# Minibinder mutants against an Arenimonas Mth938-like domain-containing protein

Target, the Mth938-like domain-containing protein from Arenimonas: MQITQELPDFRYLCRGVSAGGVLVNERELRASFLLTPHELVEDWTLDTLTAADDAHWQRVLDLQPALFILGTGDVQAFPAPKQLAFFLQRGIGFETMNNAAAARTFNILAQEGRNVVAGFLIAQ

Starting binder: MRELSEEEFEALLRERYEEVDRRAGFEYGGDDDDDDEDFEAFAAAMRNSPAGWSFVQRLLAEQ

Predicted structure:
Amino acid sequence: MQITQELPDFRYLCRGVSAGGVLVNERELRASFLLTPHELVEDWTLDTLTAADDAHWQRVLDLQPALFILGTGDVQAFPAPKQLAFFLQRGIGFETMNNAAAARTFNILAQEGRNVVAGFLIAQ
Amino acid sequence: MRELSEEEFEALLRERYEEVDRRAGFEYGGDDDDDDEDFEAFAAAMRNSPAGWSFVQRLLAEQ
């Protein structure tokens, strides 16, 4: 029954944002996650921007972004200078915005084949 | 490579922003009180990053 030769060679699209989560393709993700055009990382356990540590950021680096877009929830949160420096010193763009803006921004960049990583903070 | 006014830069970004949003079927009316606010965040990100500038150059090449 399984047809393993049909692989998703295609991009993820954000199809909506609500207070309860982000709809990615057919799935509503209700906890924080990382997303690239080709990969979904669901085990990114970060609730708020201020709680982020180097391990959280290293997970982002592992996805090899040229630009990291972080949706910080319903309202944009602003990174500390050390958080900005972490990415900028490595030549990686880093921008924060609310989740709706981040989802729309991701869709554009993913469809253009960019090395974009999006993160979404979803309150539990 | 064409020279762009700031108004042309933003017009190109907004056209693609709206097209992609429509094609994605963005149906959840989350608490998006201001569609212009979302676009302004996108546009700022594009202006402030080398990847964003590369994206705009590709849009120009599609003309």

All structures and binding changes below were computed, and none was checked by measurement.

## D21T and A41S

Tried D21T with A41S; binding dropped, per the model. The binder's Asp21 had formed a salt bridge with target Arg104, and its Ala41 had rested against target Met97. The mutant could not be placed reliably on the target. Losing either the charge pair or the nonpolar contact could have been responsible. The starting design remained the current lead.

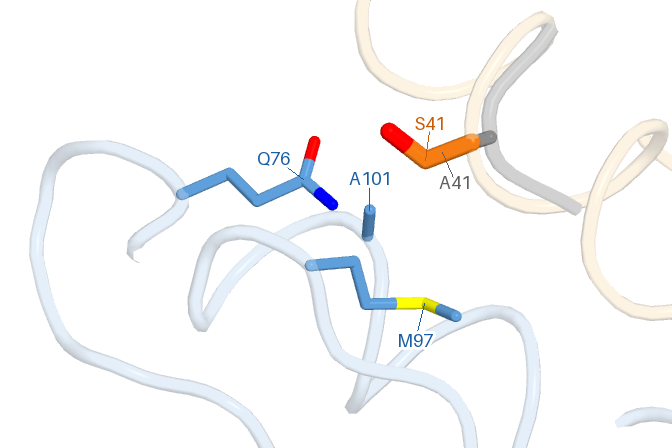
A41S near target Gln76, Met97 and Ala101, with the old side chain gray, the new one orange and target residues blue. Here and below, any dashes link polar atoms that lie close in one sampled model; the discussion ignores those that don't recur across predictions.

## S54E

For the binder in complex with the target, S54E was predicted to enhance affinity. Ser54, in the binder's third helix, had hydrogen-bonded to target Arg114. Glutamate formed a salt bridge instead, probably a better match for that positive side chain. Elsewhere, binder Glu27 gained contacts with target Arg15 and Leu23. This mutant became the current lead.

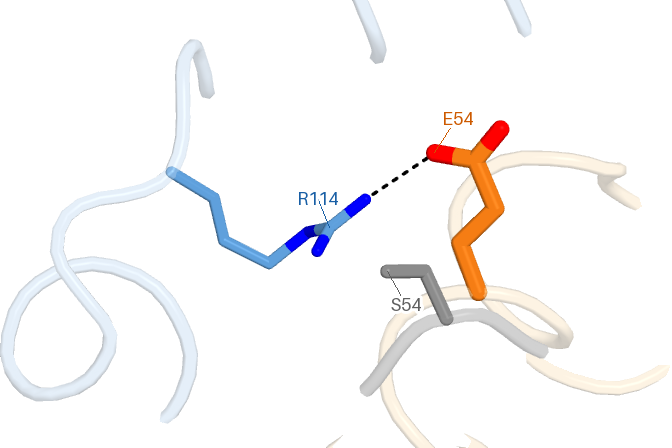
S54E beside target Arg114.

## D38W and A45H

Given D38W and A45H, the model expected diminished binding. In the binder's second helix, Asp38 had lain against target Ala100 and Ala101 and paired with Arg104, while Ala45 had touched target Glu95. No dependable complex emerged. A bulky, uncharged tryptophan seemed ill suited to the aspartate's site, though histidine may also have contributed. Neither replacement was kept.

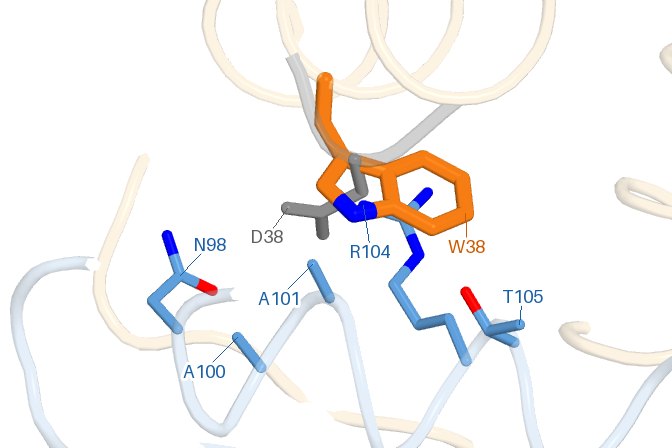
D38W among target Ala100, Ala101, Arg104 and Thr105.

## R16H and R23H

The binder bearing R16H and R23H was predicted to engage the target less tightly than the current lead. Arg16, in the binder's first helix, had formed a salt bridge with target Glu112, which the shorter, mostly neutral histidine only grazed. Binder position 23 brushed target Gln111 before and after. Contacts with target Arg15 and Leu109 were lost elsewhere. The broken charge pair was a likely cause, and the mutant was dropped.

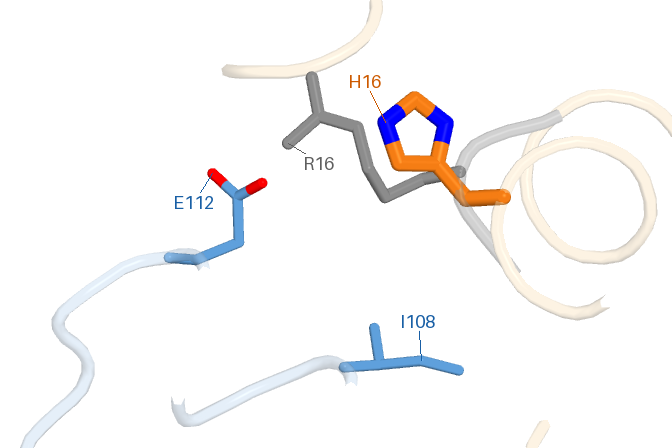
R16H near target Ile108 and Glu112.

## D21S and F26T

Were the binder to take on D21S and F26T, the predicted result would be a large loss of binding. Binder Asp21 had paired with target Arg104. The ring of binder loop residue Phe26 had sat between the target's Cys14–Gly16 stretch and its helical Ala103 and Arg104. The mutant had no trustworthy placement and was discarded. Small hydroxyl side chains presumably supplied neither the charge nor the nonpolar bulk.

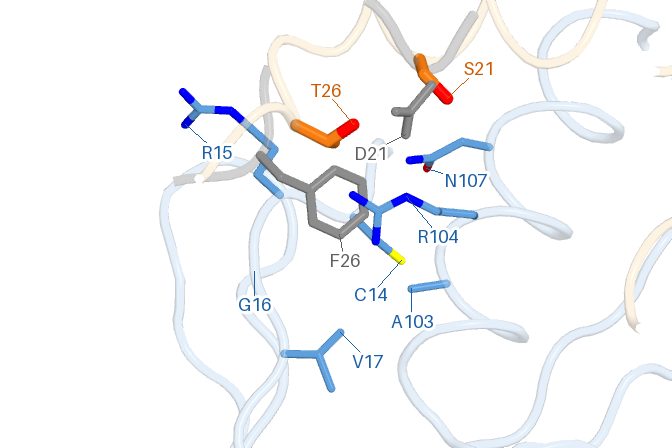
F26T and D21S laid onto the earlier design's pose, with target Cys14, Arg15, Gly16, Val17, Ala103 and Arg104.

## E27V and A45L

The entry for E27V with A45L read: improved binder, as predicted by the model. Binder Val27 gave up the glutamate's salt bridge with target Arg15, but kept the backbone hydrogen bond to it and added one to Val17. Valine's preference for extended backbone may have suited this target strand. Binder Leu45 reached target Leu67 and Met97 as well as Glu95, plausibly filling space that alanine had left. Although binder Ala51 and Phe55 lost contact with target Leu67 and Leu109, respectively, both replacements were carried forward.

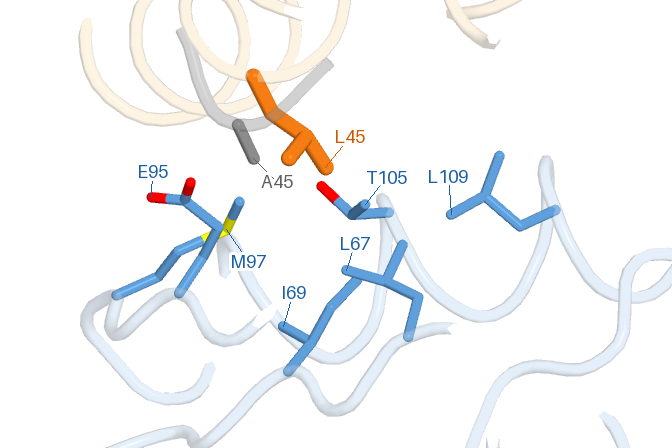
A45L facing target Leu67, Ile69, Glu95 and Met97.

## F42R and L45K

Tried F42R with L45K; binding fell sharply, per the model. Binder Phe42 had covered target Thr105 and Ile108, whereas arginine lay against Ala101. Binder Lys45 traded the leucine's nonpolar contacts for a hydrogen bond to the backbone of target Thr96. The binder shifted, and its Asp38 lost the salt bridge with target Arg104. This largely nonpolar surface apparently accommodated the positive charges poorly. The current lead stood.

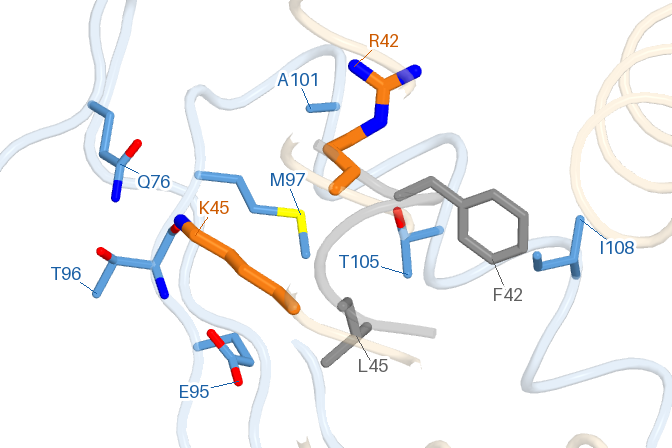
L45K and F42R near target Glu95, Thr96, Met97, Ala101, Thr105 and Ile108.

## Y17F and F55I

In the modelled complex, Y17F with F55I was an affinity-enhancing change. Binder Phe17 lost the tyrosine's hydrogen bond to target Arg104 but still lay against Arg104 and Ile108. Binder Ile55 kept the contact with target Glu112 and lost that with Ile108, while binder Ala51 gained one with target Arg114. These contacts did not readily explain the gain. The mutant became the current lead.

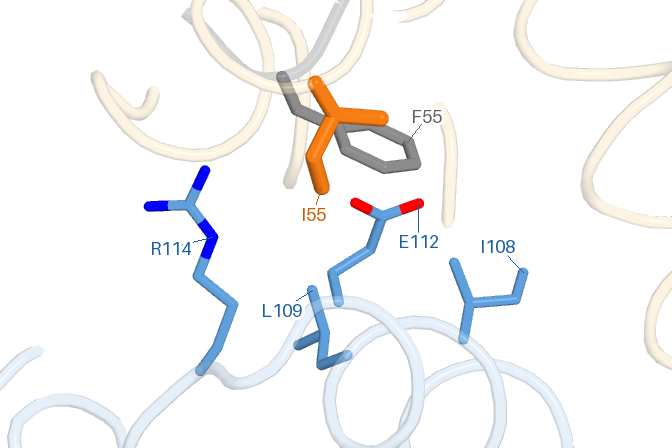
F55I near target Ile108, Leu109, Glu112 and Arg114.

## A24V and D32L

Given A24V and D32L, the model expected essentially unaltered binding. Binder Val24 touched target Leu13 but lacked the alanine's backbone hydrogen bond to Arg15. In the binder's loop, Leu32 reached target Ser18, where aspartate had made no lasting contact. Binder Arg23 also hydrogen-bonded to target Gln111. Gains and losses may have cancelled, and the current lead was retained.

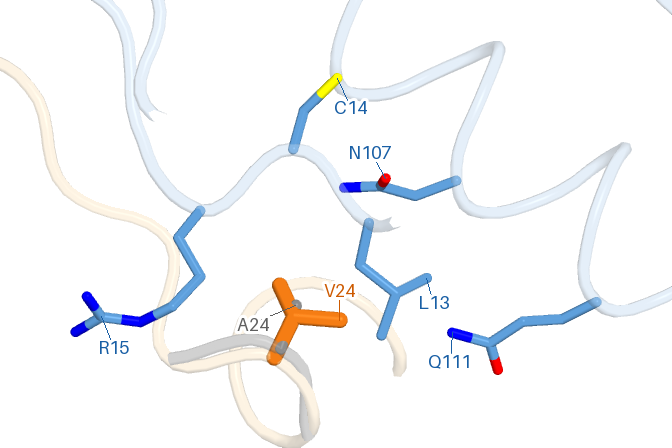
A24V near target Leu13, Cys14 and Arg15.

## Y28K and E54A

The binder bearing Y28K and E54A was computed to engage the target about as tightly as the current lead. Binder Lys28 met target Ala100 more fully than tyrosine had, but brought a positive charge near Arg104. Binder Ala54 gave up the salt bridge with target Arg114. Either that bridge mattered little here or the change at position 28 offset its loss. The mutant was set aside.

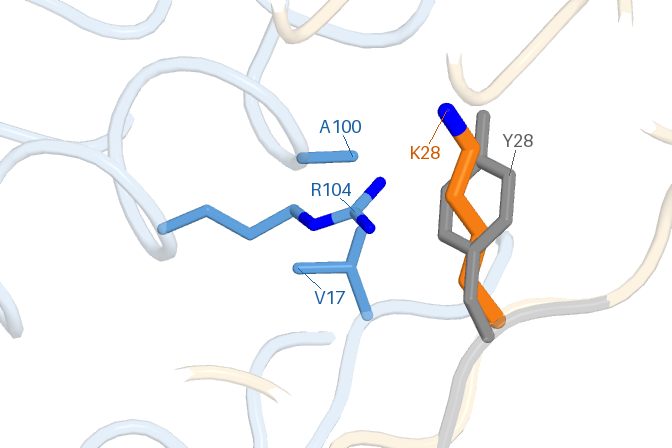
Y28K near target Val17, Ala100 and Arg104.

## A41L and F42H

With A41L and F42H, the predicted result was a large loss of binding. Binder Leu41 lost the alanine's contact with target Met97 and only skimmed Asn98. Binder His42 hydrogen-bonded to target Thr105 and touched Ala101 and Arg104, but left Ile108. Binder Val27 also lost its backbone bond to target Val17. Crowding at 41, polarity at 42 or both may have unsettled the interface. Neither replacement was adopted.

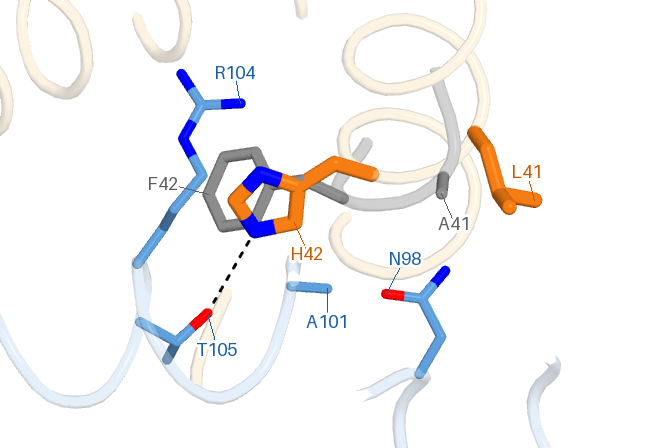
F42H and A41L, with the old binder laid onto the new pose, near target Asn98, Ala101, Arg104 and Thr105.

## F17V and R23Q

The computed verdict on F17V with R23Q was an impaired binder. Binder Val17 still touched target Arg104 but no longer reached Ile108, suggesting it was too short to stand in for the ring. Binder Gln23 made only glancing contact with target Gln111. Despite some new contacts elsewhere, the salt bridge from binder Asp35 to target Arg104 and the backbone bond to target Val17 disappeared. The current lead was unchanged.

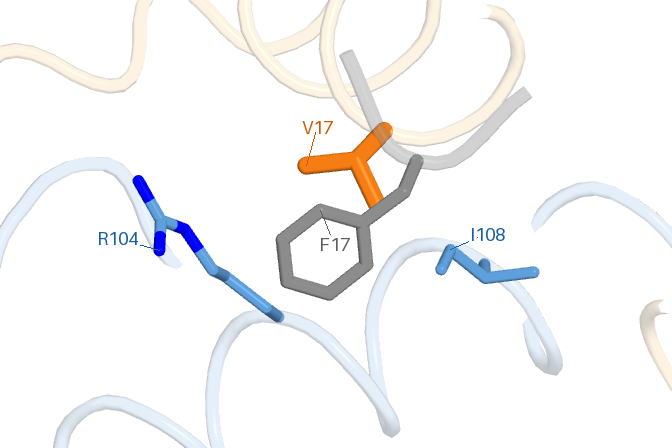
F17V beside target Arg104 and Ile108.

## S49V

Tried S49V; binding held about steady, per the model. Neither serine nor valine at this binder loop position made lasting contact with the target, which probably explained the indifference. The replacement was not kept.

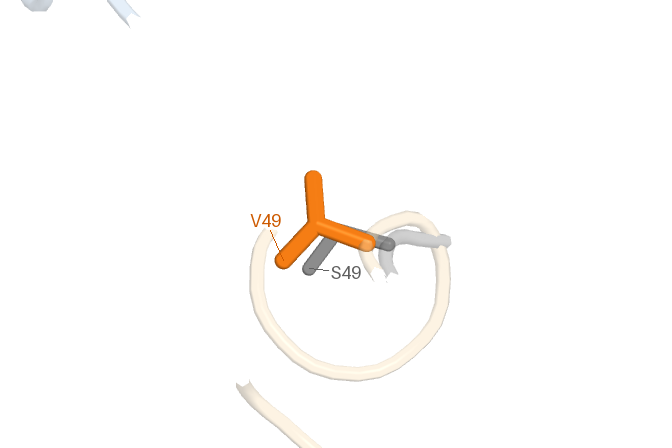
S49V, with no target residue close enough to be drawn.

## A24V, Y28A and D32L

In complex with the target, the A24V, Y28A and D32L mutant had higher predicted affinity. Binder Val24 now both leaned on target Arg15 and kept the backbone hydrogen bond to it. Binder Leu32 reached target Val17, Ser18 and Asp74, while binder Phe26 lost touch with target Cys14. Ala28 of the binder only brushed target Val17. Since A24V and D32L had been neutral on the same lead, Y28A made the difference in this combination, perhaps by giving the loop room to settle. All three were carried forward.

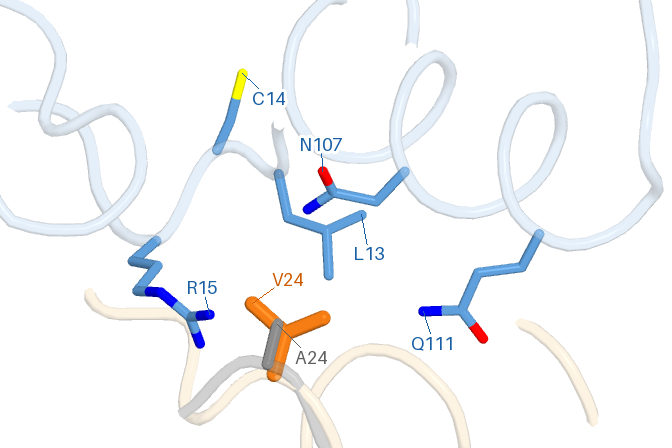
A24V with target Leu13, Cys14, Arg15 and Asn107.

## A28Y, E37W and E54Q

Given A28Y, E37W and E54Q, the model expected weaker binding. The restored binder Tyr28 touched target Ala100 and hydrogen-bonded to Arg104. Binder Trp37 made no lasting contact, where glutamate had grazed target Asn98, and binder Gln54 reduced the salt bridge with target Arg114 to a hydrogen bond. The decline was consistent with a preference for alanine at 28, but the causes could not be separated. The current lead stayed.

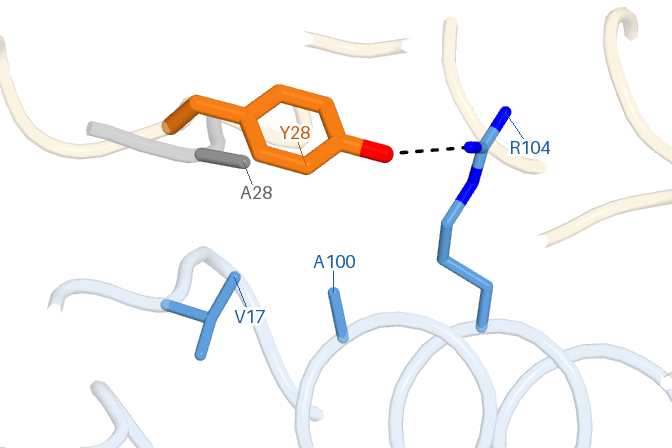
A28Y near target Val17, Ala100 and Arg104.

## D21E, G25T and F42V

The binder bearing D21E, G25T and F42V was predicted to bind far less tightly than the current lead. No reliable complex was obtained. Glutamate kept the charge of binder Asp21, the partner of target Arg104, but lengthened it. Threonine may have constrained the loop at binder Gly25, beside target Arg15, and valine offered less surface than binder Phe42 for target Thr105 and Ile108. Any of these could have contributed, and none was kept.

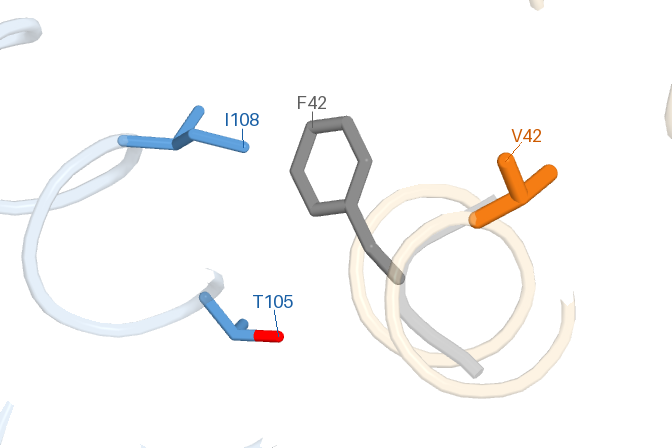
F42V opposite target Thr105 and Ile108.

## D33S and L60A

Taking on D33S and L60A gave a predicted improvement in binding. In the binder's loop, Ser33 hydrogen-bonded to target Arg104, where aspartate had made no stable contact, and Phe26 gained contact with target Ala100. Position 60, in the binder's third helix, stayed clear of the target. Serine was thus the likelier contributor, though it was not tested alone. This mutant became the current lead.

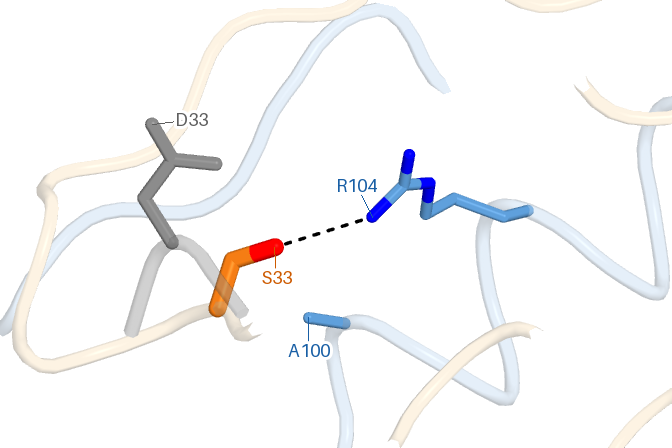
D33S near target Ala100 and Arg104.

## E40Q, N48K and A51E

The model's verdict on E40Q, N48K and A51E was a roughly equivalent binder. Binder Lys48 formed a new salt bridge with target Glu95. Binder Glu51 touched target Arg114 as alanine had, without forming a salt bridge, and binder position 40 remained out of contact. The added charge pair brought no evident net benefit, so the current lead was retained.

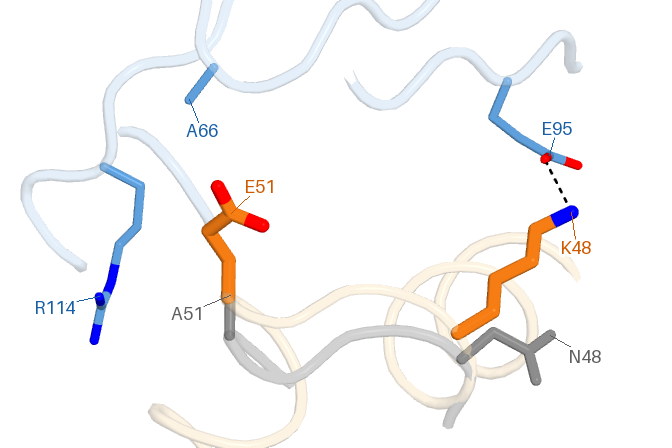
A51E and N48K with target Ala66, Glu95 and Arg114.

## E15A and N48K

Tried E15A with N48K; binding stayed about level, per the model. Position 15 of the binder made no lasting target contact with either side chain. Binder Lys48 again paired with target Glu95 without a net gain, possibly because the attraction only repaid the cost of shedding water. Neither replacement was kept.

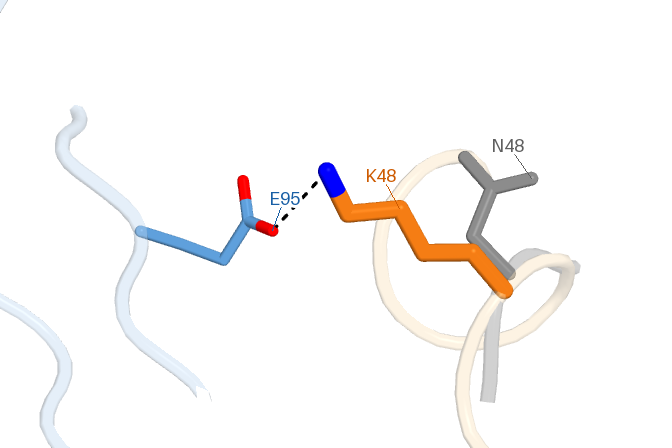
N48K beside target Glu95.

## The final design

The best design carried Y17F, A24V, E27V, Y28A, D32L, D33S, A45L, S54E, F55I and L60A. It was predicted to bind far better than the starting design, with a confidently modelled interface.

Final binder: MRELSEEEFEALLRERFEEVDRRVGFVAGGDLSDDDEDFEAFAALMRNSPAGWEIVQRLAAEQ

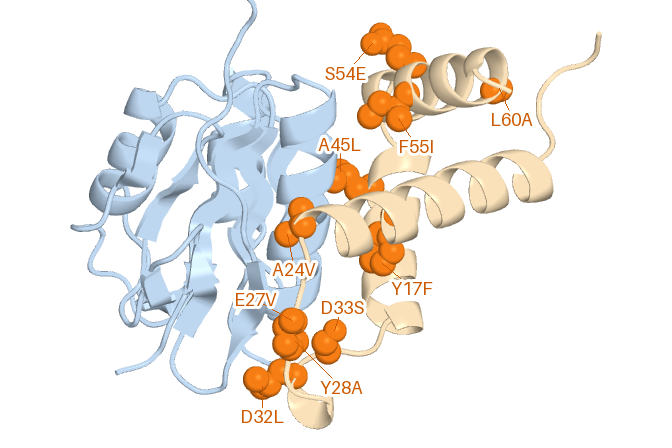
The whole final complex, with the target pale blue, the binder pale orange and side chains that differ from the start as orange spheres.

## What the predictions favor for this target

The predictions favored nonpolar coverage of the target helix running from Ala100 to Glu112. Binder Phe17, Val20 and Phe42 shared target Ile108, and binder Phe26 sat between that helix and the Arg15–Val17 strand. Alongside, binder Leu45 covered target Leu67, Ile69 and Met97, with the small Ala41 also against Met97. At the strand, the favored binder had valines at 24 and 27 making backbone hydrogen bonds, leucine at 32, and alanine at 28.

Around this core, the favored polar residues complemented the target's charges. Binder Asp21, Asp35, Asp38 and Ser33 surrounded target Arg104, binder Arg16 and Arg58 paired with target Glu112, and binder Glu54 paired with target Arg114. Salt bridges were not automatically useful: adding one to target Glu95 gave no net gain, and the one to target Arg15 proved dispensable.

The predictions argued against replacing binder Asp21, even with glutamate, or Phe42 with anything polar or smaller. They also disfavored shrinking the rings at 17 and 26, histidine at 16, tryptophan at 38, serine or leucine at 41, and histidine or lysine at 45. Each was tested only alongside other replacements, so these cautions remained inferences.